The target in this lesson is a cyclophilin-like domain-containing protein from Pseudomonadota, and the binder is a minibinder of 67 residues. The two sequences were as follows.

Target: MKLLTAAAAITTCLLMSGNVMAQNIQIKVDGKAYAGGLNGNDAAKDFAAKLPLKLKFEDFGSTERISYLPKSLNLGSAPRSCDPQKGDITYYIPWGNLAVFVRDFRPSDNLVPLGKLSPEALKAIQESGSKDVEISLVK
Starting binder: QRNMSLEGKIALARRLAAQARERVRRRGDAQAPRIEKEINRMLARADDDDDVDEAIEFLRRVLDAYQ

Structure prediction before any mutation:
């Protein structure tokens, strides 16, 4: 294993240390796997319980890649608003879709924070067009 | 600091809706029909502060996403 690979993995963990994720996930596009993480709130746990999923993303303007989920999430005590940042995975309550932010956005209601993608995973989803994106738990 | 009457909020929502429809139609992505339908639904139901506030928030989200 190359030193750069080990250093990149350690750096990724350290960059996420202030936002330790409760559950690692894999994003797969065109047979390539990328890293992401879910937080520990009730909506993120319900999303994790529905994985694996095969989803197609679509543009929502210039700020989001979205995918409608087959079933609504049970939100429990999860926050119903957030201040989205680039790479954030969120859930838009009224339409029942994932919203992946390709850039920072302003504080918004009806968005539930679920987690965050690595920069490489975000780029893969930005470039996926209408291809299948497989999301699964990492064990 | 701005305090708005219900009538003022409705007028604002209608102005934002016109702008949002224009931008959404210009971009023409797959969400355009759903956004148009949601705008129509929200404006038809805008009878009190809570409904109008919800409409304005949705419209501002659309405007910020659709340049």
């Amino acid at each position: 294993m190359k030193l750069l690979t080990a250093a990149a993995a350690i750096t990724t963990c350290l960059l996420m240390s202030g936002n330790v994720m409760a559950q690692n996930i894999q994003i797969k596009v065109d047979g390539k796997a990328y890293a992401g993480g879910l937080n520990g709130n009730d909506a993120a746990k319900d999303f994790a319980a529905k994985l694996p999923l095969k989803l197609k993303f679509e543009d929502f303007g210039s700020t989001e890649r979205i995918s409608y989920l087959p079933k609504s999430l049970n939100l429990g005590s999860a926050p119903r608003s957030c201040d989205p940042q680039k790479g954030d995975i969120t859930y838009y309550i009224p339409w029942g879709n994932l919203a992946v932010f390709v850039r920072d956005f302003r504080p918004s209601d009806n968005l539930v924070p679920l987690g965050k993608l690595s920069p490489e995973a975000l780029k893969a989803i930005q470039e996926s067009g209408s291809k299948d994106v497989e999301i699964s738990l990492v064990k | 600091q701005r305090n708005m009457s219900l009538e003022g909020k409705i007028a604002l929502a209608r102005r934002l809706a016109a702008q949002a429809r224009e931008r959404v139609r210009r971009r023409g992505d797959a969400q355009a029909p759903r956004i148009e339908k949601e705008i129509n639904r929200m404006l038809a139901r805008a009878d009190d502060d809570d409904d109008v506030d919800e409409a304005i928030e949705f419209l501002r989200r659309v405007l910020d996403a659709y340049q």

In the starting model the binder met the target with three helices and the loops beside them. At the end of helix 1, R27 formed a salt bridge with the target's D59 and hydrogen-bonded to the backbone of G61. In the loop that followed, D29 also reached the backbone of G61. Helix 2 brought three residues: Q31, hydrogen-bonded to E58 and Y68 and to the backbone of D59; R34, lying against Y68 and W95; and I35, against F60. Helix 3 supplied E57, F58, R61, D64 and A65, which met a mixed surface of aromatic side chains (F60, Y92, W95, F105) and charged ones (E64, R106, D109). Y66, just beyond that helix, covered F60 and G61.

All of this is computed, not measured: a model predicted each structure, and each effect came from comparing the model's scores for the interface. Below, "the parent" means the best design so far, which at the outset was the starting design. Each variant's changes are named first, so there is room to pause and guess.

The first variant carried R34A, in the middle of helix 2. It was a far poorer predicted binder than the parent, which stayed as it was. In the parent, the long arginine side chain lay against both Y68 and W95 of the target. Alanine still touched W95 but no longer reached Y68, and the binder's Q31 lost its hydrogen bond to the backbone of D59. The likely reason is size: a single methyl group is too small to cover both aromatic residues.

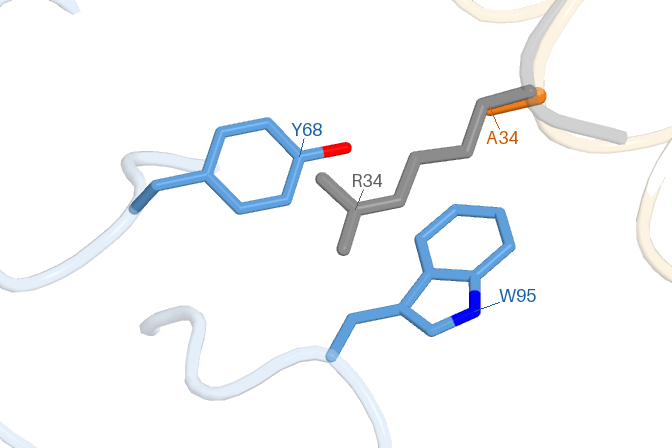
Close-up of R34A, with the old side chain in gray, the new one in orange and the target's Y68 and W95 in blue. Dashes in these pictures mark polar contacts in a single prediction; only those that persist from model to model count as bonds in the text.

Another variant carried E38T, one turn further along helix 2. It was a better predicted binder and became the new parent. The glutamate had made almost no contact with the target, coming only marginally near W95. Threonine formed a hydrogen bond with W95. Nearby, R34 gained a hydrogen bond to Y68, and I35 now touched W95 as well as F60. A small, uncharged side chain that can still hydrogen-bond probably suits a tryptophan better than a charged one left without a partner.

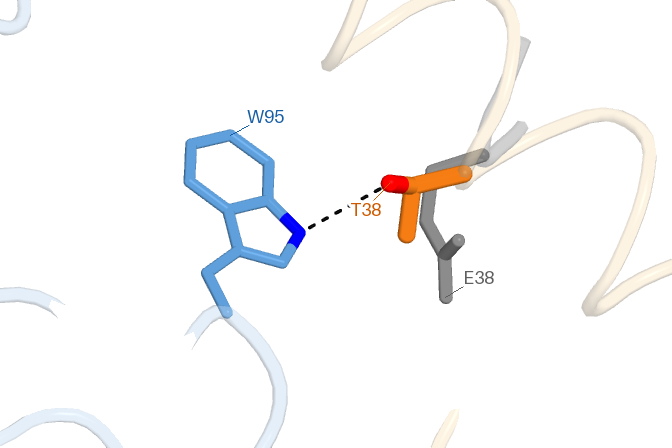
Close-up of E38T, with the target's W95.

With T38 in place, position 34 was changed again, this time by R34E. The variant was a far poorer predicted binder, and the parent was kept. Arginine had been hydrogen-bonded to Y68 while resting on Y68 and W95; glutamate kept only the contact with W95. This matched R34A in one respect, since both replacements lost Y68 entirely. The inference is that contact with Y68 matters here, and that a polar side chain does not help unless it makes that contact.

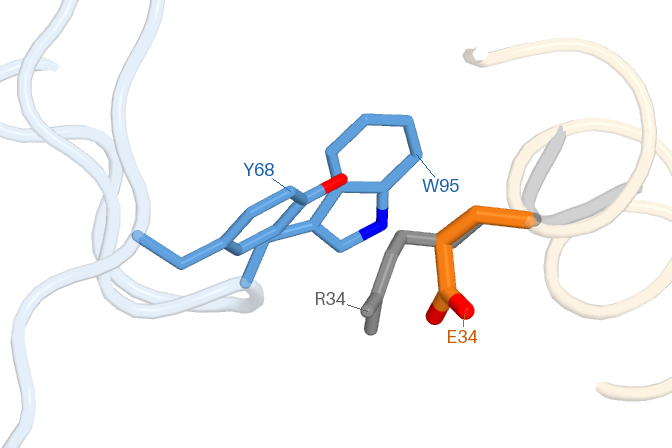
Close-up of R34E, with the target's Y68 and W95.

E57H altered the start of the binder's contact surface on helix 3. The variant was about level with the parent as a predicted binder, so the change was not carried forward. E57 had hydrogen-bonded to the backbone of D109 even though its negative charge sat close to that of D109. Histidine kept the hydrogen bond and also rested against S108 and D109, while the binder's A65 gained contact with F105. Easing the clash of like charges seems to have counted for little, perhaps because the hydrogen bond was already there.

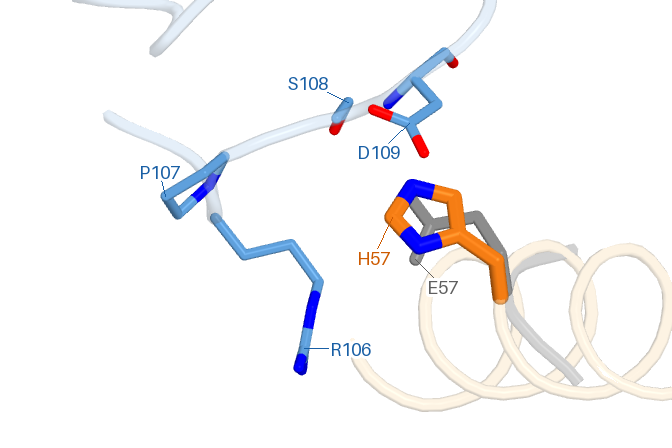
Close-up of E57H, with the target's R106, P107, S108 and D109.

D29Q changed the loop between helices 1 and 2. This variant was a far poorer predicted binder, and the parent stood. The aspartate side chain had held the backbone of G61 by a hydrogen bond; glutamine made no lasting contact with the target at all. The damage spread to R27, which lost its salt bridge with D59 and both its hydrogen bond to and its contact with G61. Glutamine is longer and uncharged, and either difference may have cost the loop its hold on G61.

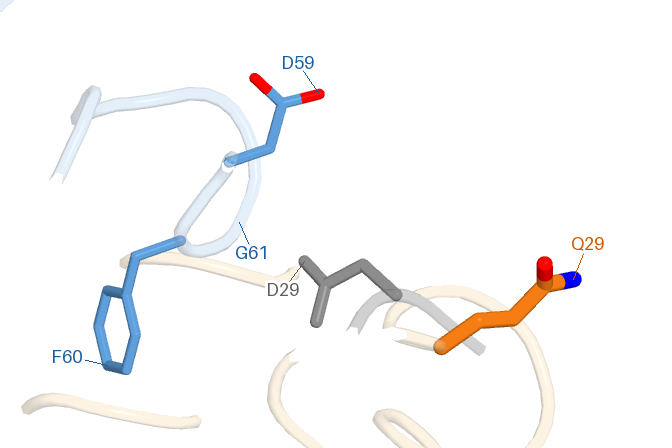
Close-up of D29Q, with the target's D59, F60 and G61.

Two changes came together in the next variant: I35V on helix 2 and R60L on helix 3. The pair made no real difference to predicted binding, and the parent was retained. I35 had touched F60 and W95, whereas the smaller valine touched only W95. R60 had rested against R106, a residue of the same charge, and leucine hardly met it. Neither loss appeared costly, though with both changes present a small gain from one could have hidden a small loss from the other.

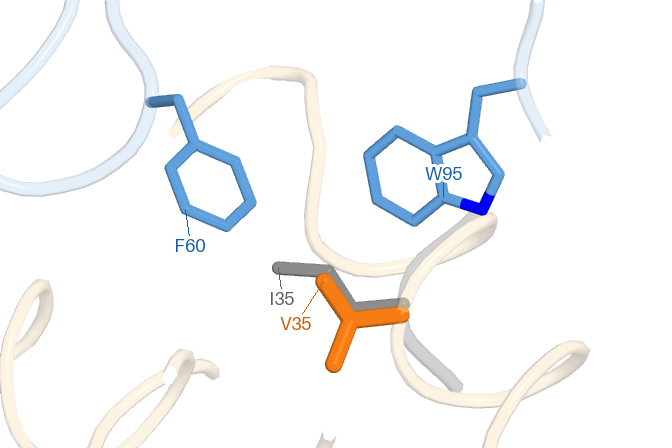
Close-up of I35V, with the target's F60 and W95.

D48N, in the loop before helix 3, was then combined with R61Y, on helix 3 itself. The variant was a better predicted binder, and both changes passed into the new parent. Residue 48 made no lasting contact with the target before or after. R61 had paired with E64 in a salt bridge and lain against Y92 and F105. Tyrosine exchanged the salt bridge for a hydrogen bond to E64 and spread over F60, E64, F105, S108 and L111. A65 meanwhile gained F105 and lost T63. An aromatic side chain with a hydroxyl group plausibly suits a surface that is mostly greasy with one acid in it. The contacts point to R61Y, but D48N was never tried without it, so the credit remains unsettled.

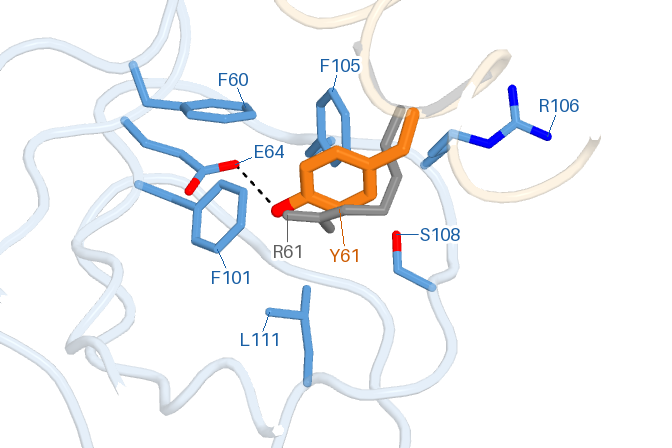
Close-up of R61Y, with the target's F60, E64, F101, F105, R106, S108 and L111.

Q31M replaced a polar residue near the start of helix 2 with a greasy one of similar length. The result was a far poorer predicted binder, and the parent did not change. Q31 had hydrogen-bonded to E58, to Y68 and to the backbone of D59, while also lying against F60 and I66. Methionine still touched F60 and I66, and E58 too, but made none of the hydrogen bonds. Since the greasy contacts survived, the lost hydrogen bonds are the likeliest reason for the drop.

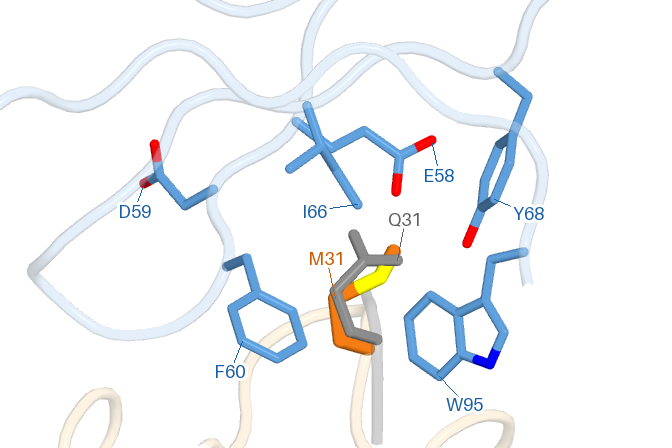
Close-up of Q31M, with the target's E58, D59, F60, I66, Y68 and W95.

R60Q tested position 60 alone. The variant was about equal to the parent as a predicted binder, and the parent was kept. In this parent the arginine hardly met the target's R106, and glutamine did no more. A65 picked up a contact with T63, with no visible benefit. A side chain that does so little at the interface can probably be exchanged at little cost.

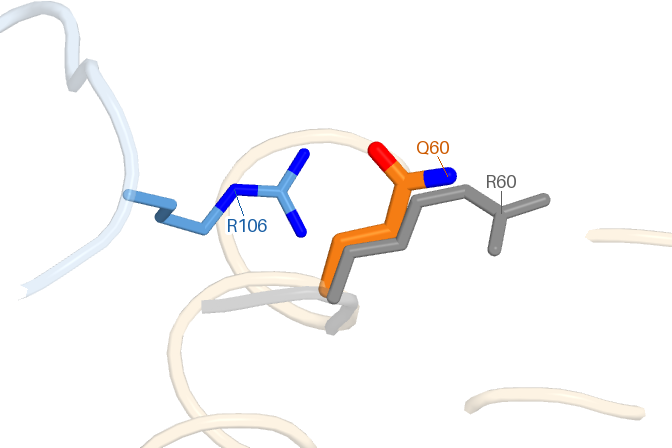
Close-up of R60Q, with the target's R106.

Q31W and Y61L were made together, one on helix 2 and the other on helix 3. The double variant was a far poorer predicted binder, and neither change was kept. In the parent, Q31 supplied its hydrogen bonds to E58, Y68 and the backbone of D59, and Y61 combined a hydrogen bond to E64 with broad contact across F60, F105, S108 and L111. The model could not place either new side chain reliably, so their contacts cannot be compared. Leucine cannot hydrogen-bond through its side chain, and tryptophan is much bulkier than glutamine; either could have done the harm, and the pair does not show which.

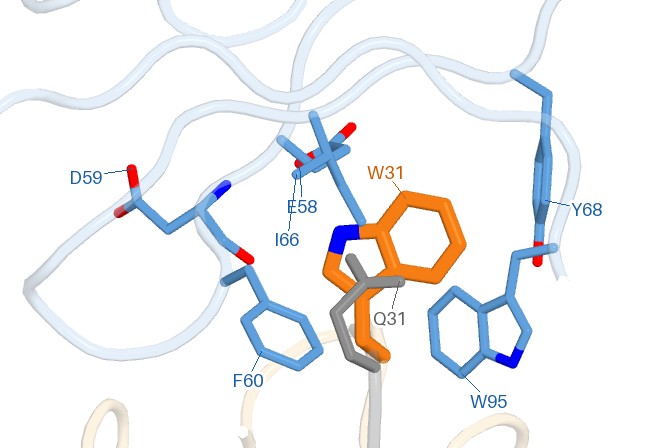
Close-up of Q31W, with the target's E58, D59, F60, I66, Y68 and W95.

A65P and Y66D changed neighboring residues where helix 3 ends. Together they gave a far poorer predicted binder, and the parent remained. A65 had been joined to S62 through backbone hydrogen bonds and had touched F60 and F105. Y66 had covered F60 and G61 and hydrogen-bonded to the backbone of G61. The new residues had no dependable modelled position. Proline lacks the backbone N–H that other residues have, and aspartate lacks an aromatic ring, so each change could plausibly have hurt. Their shares cannot be separated.

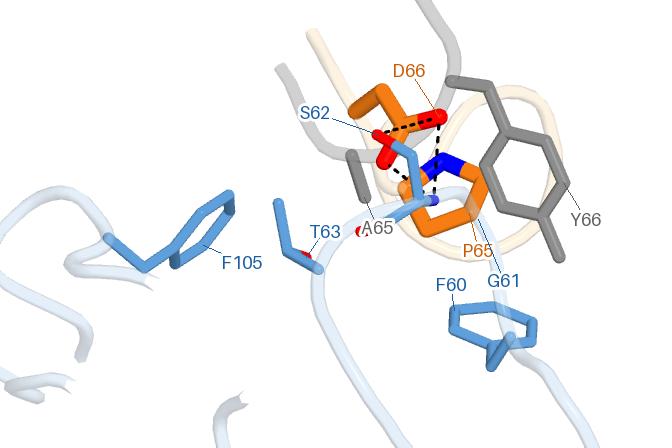
Close-up of A65P and Y66D, with the target's F60, G61, S62, T63 and F105.

D29N and I35G were also tried as a pair. The variant was a far poorer predicted binder, and the parent was unchanged. D29 had its hydrogen bond to the backbone of G61, and I35 its contacts with F60 and W95. Again the model gave no trustworthy placement for the new residues. Asparagine removes the negative charge and glycine removes the side chain altogether, but nothing here shows which mattered more.

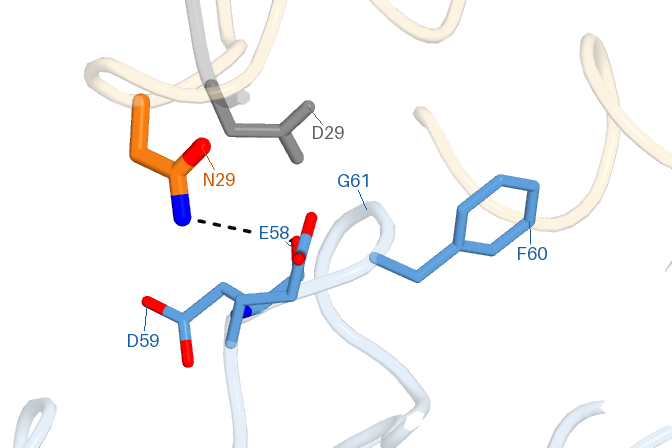
Close-up of D29N, with the target's E58, D59, F60 and G61.

D29H changed the loop residue alone. It was a poorer predicted binder, though the drop was smaller than with D29Q, and the parent was kept. Histidine came only slightly into contact with D59 and G61 and did not make the aspartate's hydrogen bond. Y61 gained a contact with Y92, which evidently did not make up for it. Both single changes at this position lost the hydrogen bond to G61, and that is the most likely common cause.

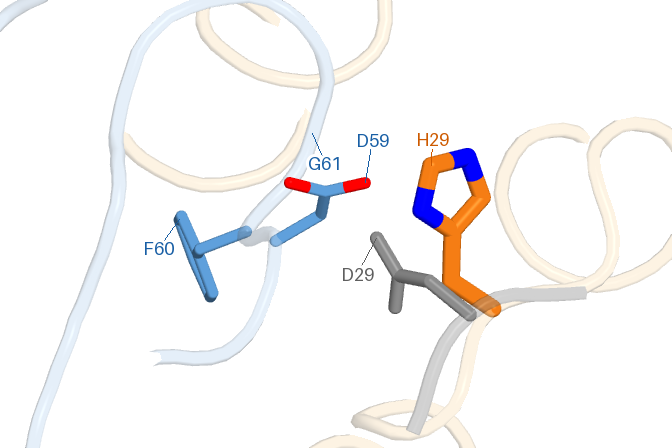
Close-up of D29H, with the target's D59, F60 and G61.

R34N returned to the middle of helix 2. This variant matched the parent closely as a predicted binder, and was not carried forward. Asparagine kept the hydrogen bond to Y68 and the contact with W95, giving up only the arginine's broader contact with Y68. The like charges of E57 and D109 were also no longer close. Alanine and glutamate had both lost Y68 completely, so the three results together suggest that a hydrogen bond to Y68 can stand in for the arginine's reach.

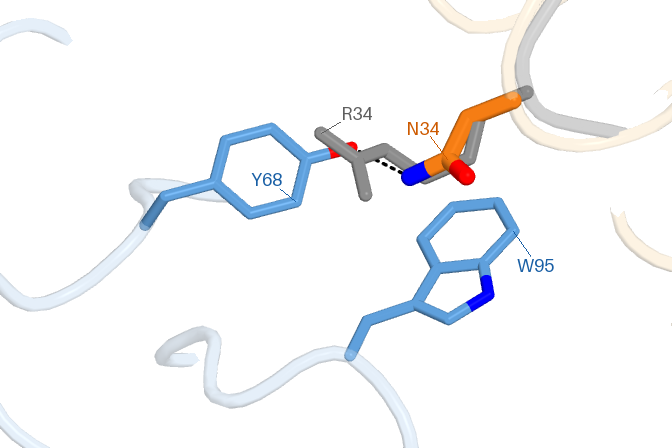
Close-up of R34N, with the target's Y68 and W95.

I35M was combined with Q67F, at the very end of the chain. The variant was a far poorer predicted binder, and the parent held its place. Methionine touched F60 and W95 just as isoleucine had, so the contacts at position 35 do not explain the result. F67 added contacts with S62 and R103 where Q67 had none, R27 gained a hydrogen bond to S62, and R34 gained a salt bridge with E58. Against that, D29 lost its hydrogen bond to G61, and Q31 lost both its hydrogen bond to the backbone of D59 and its contact with F60. Those losses probably outweighed the gains, but which change caused them is unknown.

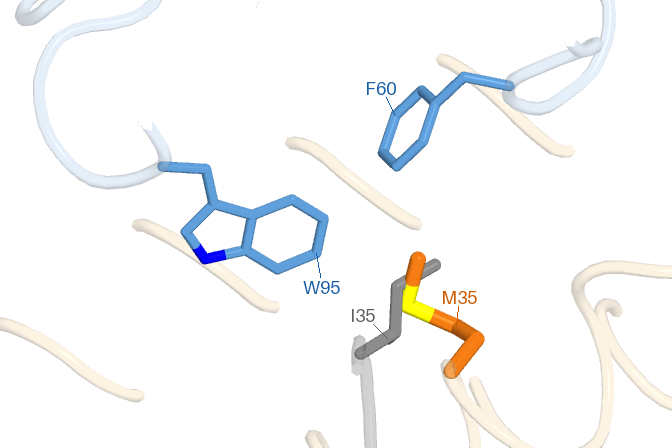
Close-up of I35M, with the target's F60 and W95.

E57Y came back to the start of the contact surface on helix 3. The variant was neither clearly better nor clearly worse as a predicted binder, and the parent was kept. In this parent E57 offered only a negative charge close to that of D109. Tyrosine hydrogen-bonded to the backbone of D109 and rested against that residue, while Y61 lost its contact with L111. The gain at one position may simply have been offset by the loss at the other.

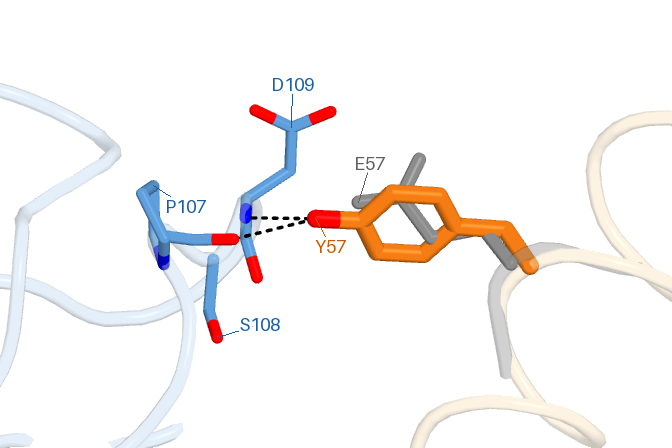
Close-up of E57Y, with the target's P107, S108 and D109.

E57D and R60E were made together on helix 3. The variant came out about even with the parent, which was retained. D57 left a negative charge close to D109, as before. E60 formed a salt bridge with R106, which R60 had hardly touched, and Y61 again lost L111. Opposite charges do attract, but the new pairing brought no visible net gain here.

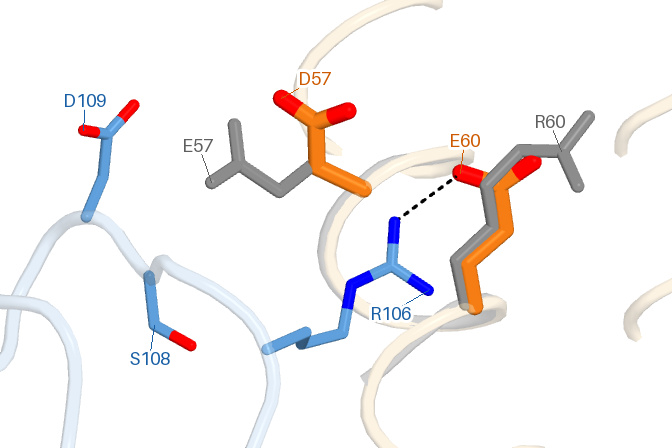
Close-up of E57D and R60E, with the target's R106, S108 and D109.

The best design was therefore the starting binder with E38T, D48N and R61Y. It was a far better predicted binder than the starting design, and its modelled interface was a confident one.

Final binder: QRNMSLEGKIALARRLAAQARERVRRRGDAQAPRIEKTINRMLARADNDDDVDEAIEFLRYVLDAYQ

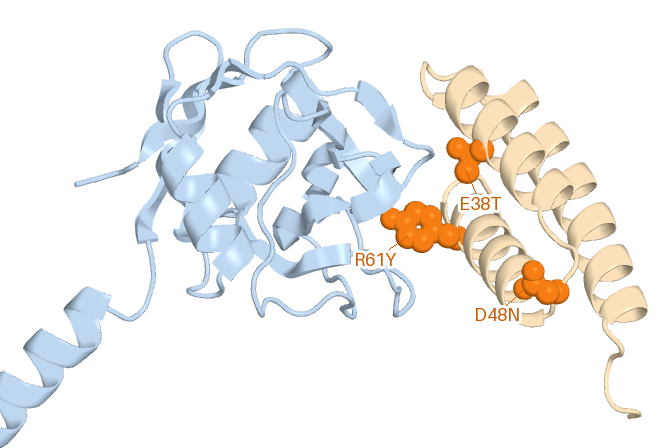
The whole final complex, with the target in pale blue, the binder in pale orange and the side chains that differ from the start shown as orange spheres.

What did this target want from a binder? The predictions favored a polar side chain at position 31 that hydrogen-bonds to E58, Y68 and the backbone of D59 while lying against F60 and I66; greasy contact alone was not enough. At position 34 they favored arginine or asparagine, which kept hold of Y68, and disfavored alanine and glutamate, which did not. At position 29 they favored aspartate, bound to the backbone of G61. At position 38, a small hydrogen-bonding residue facing W95 did better than an unpaired acid.

Other lessons carry more doubt. Tyrosine at position 61 looked well suited to the aromatic surface around F60 and F105 with E64 beside it, but it arrived together with D48N. A65 and Y66 seemed worth keeping for their hold on F60, G61 and S62, though they were changed only as a pair. Position 35 was changed only in company: valine appeared tolerable, while the failures with methionine and glycine cannot be pinned on that position. R27, F58 and D64 made contacts throughout but were never changed, so their importance is untested.

Positions 57 and 60 tolerated every replacement tried, and new contacts there brought no clear gain. The predictions favored guarding the hydrogen bonds to G61, E58, D59 and Y68 first, matching aromatic surface with aromatic side chains second, and not expecting much from extra charge pairs with R106.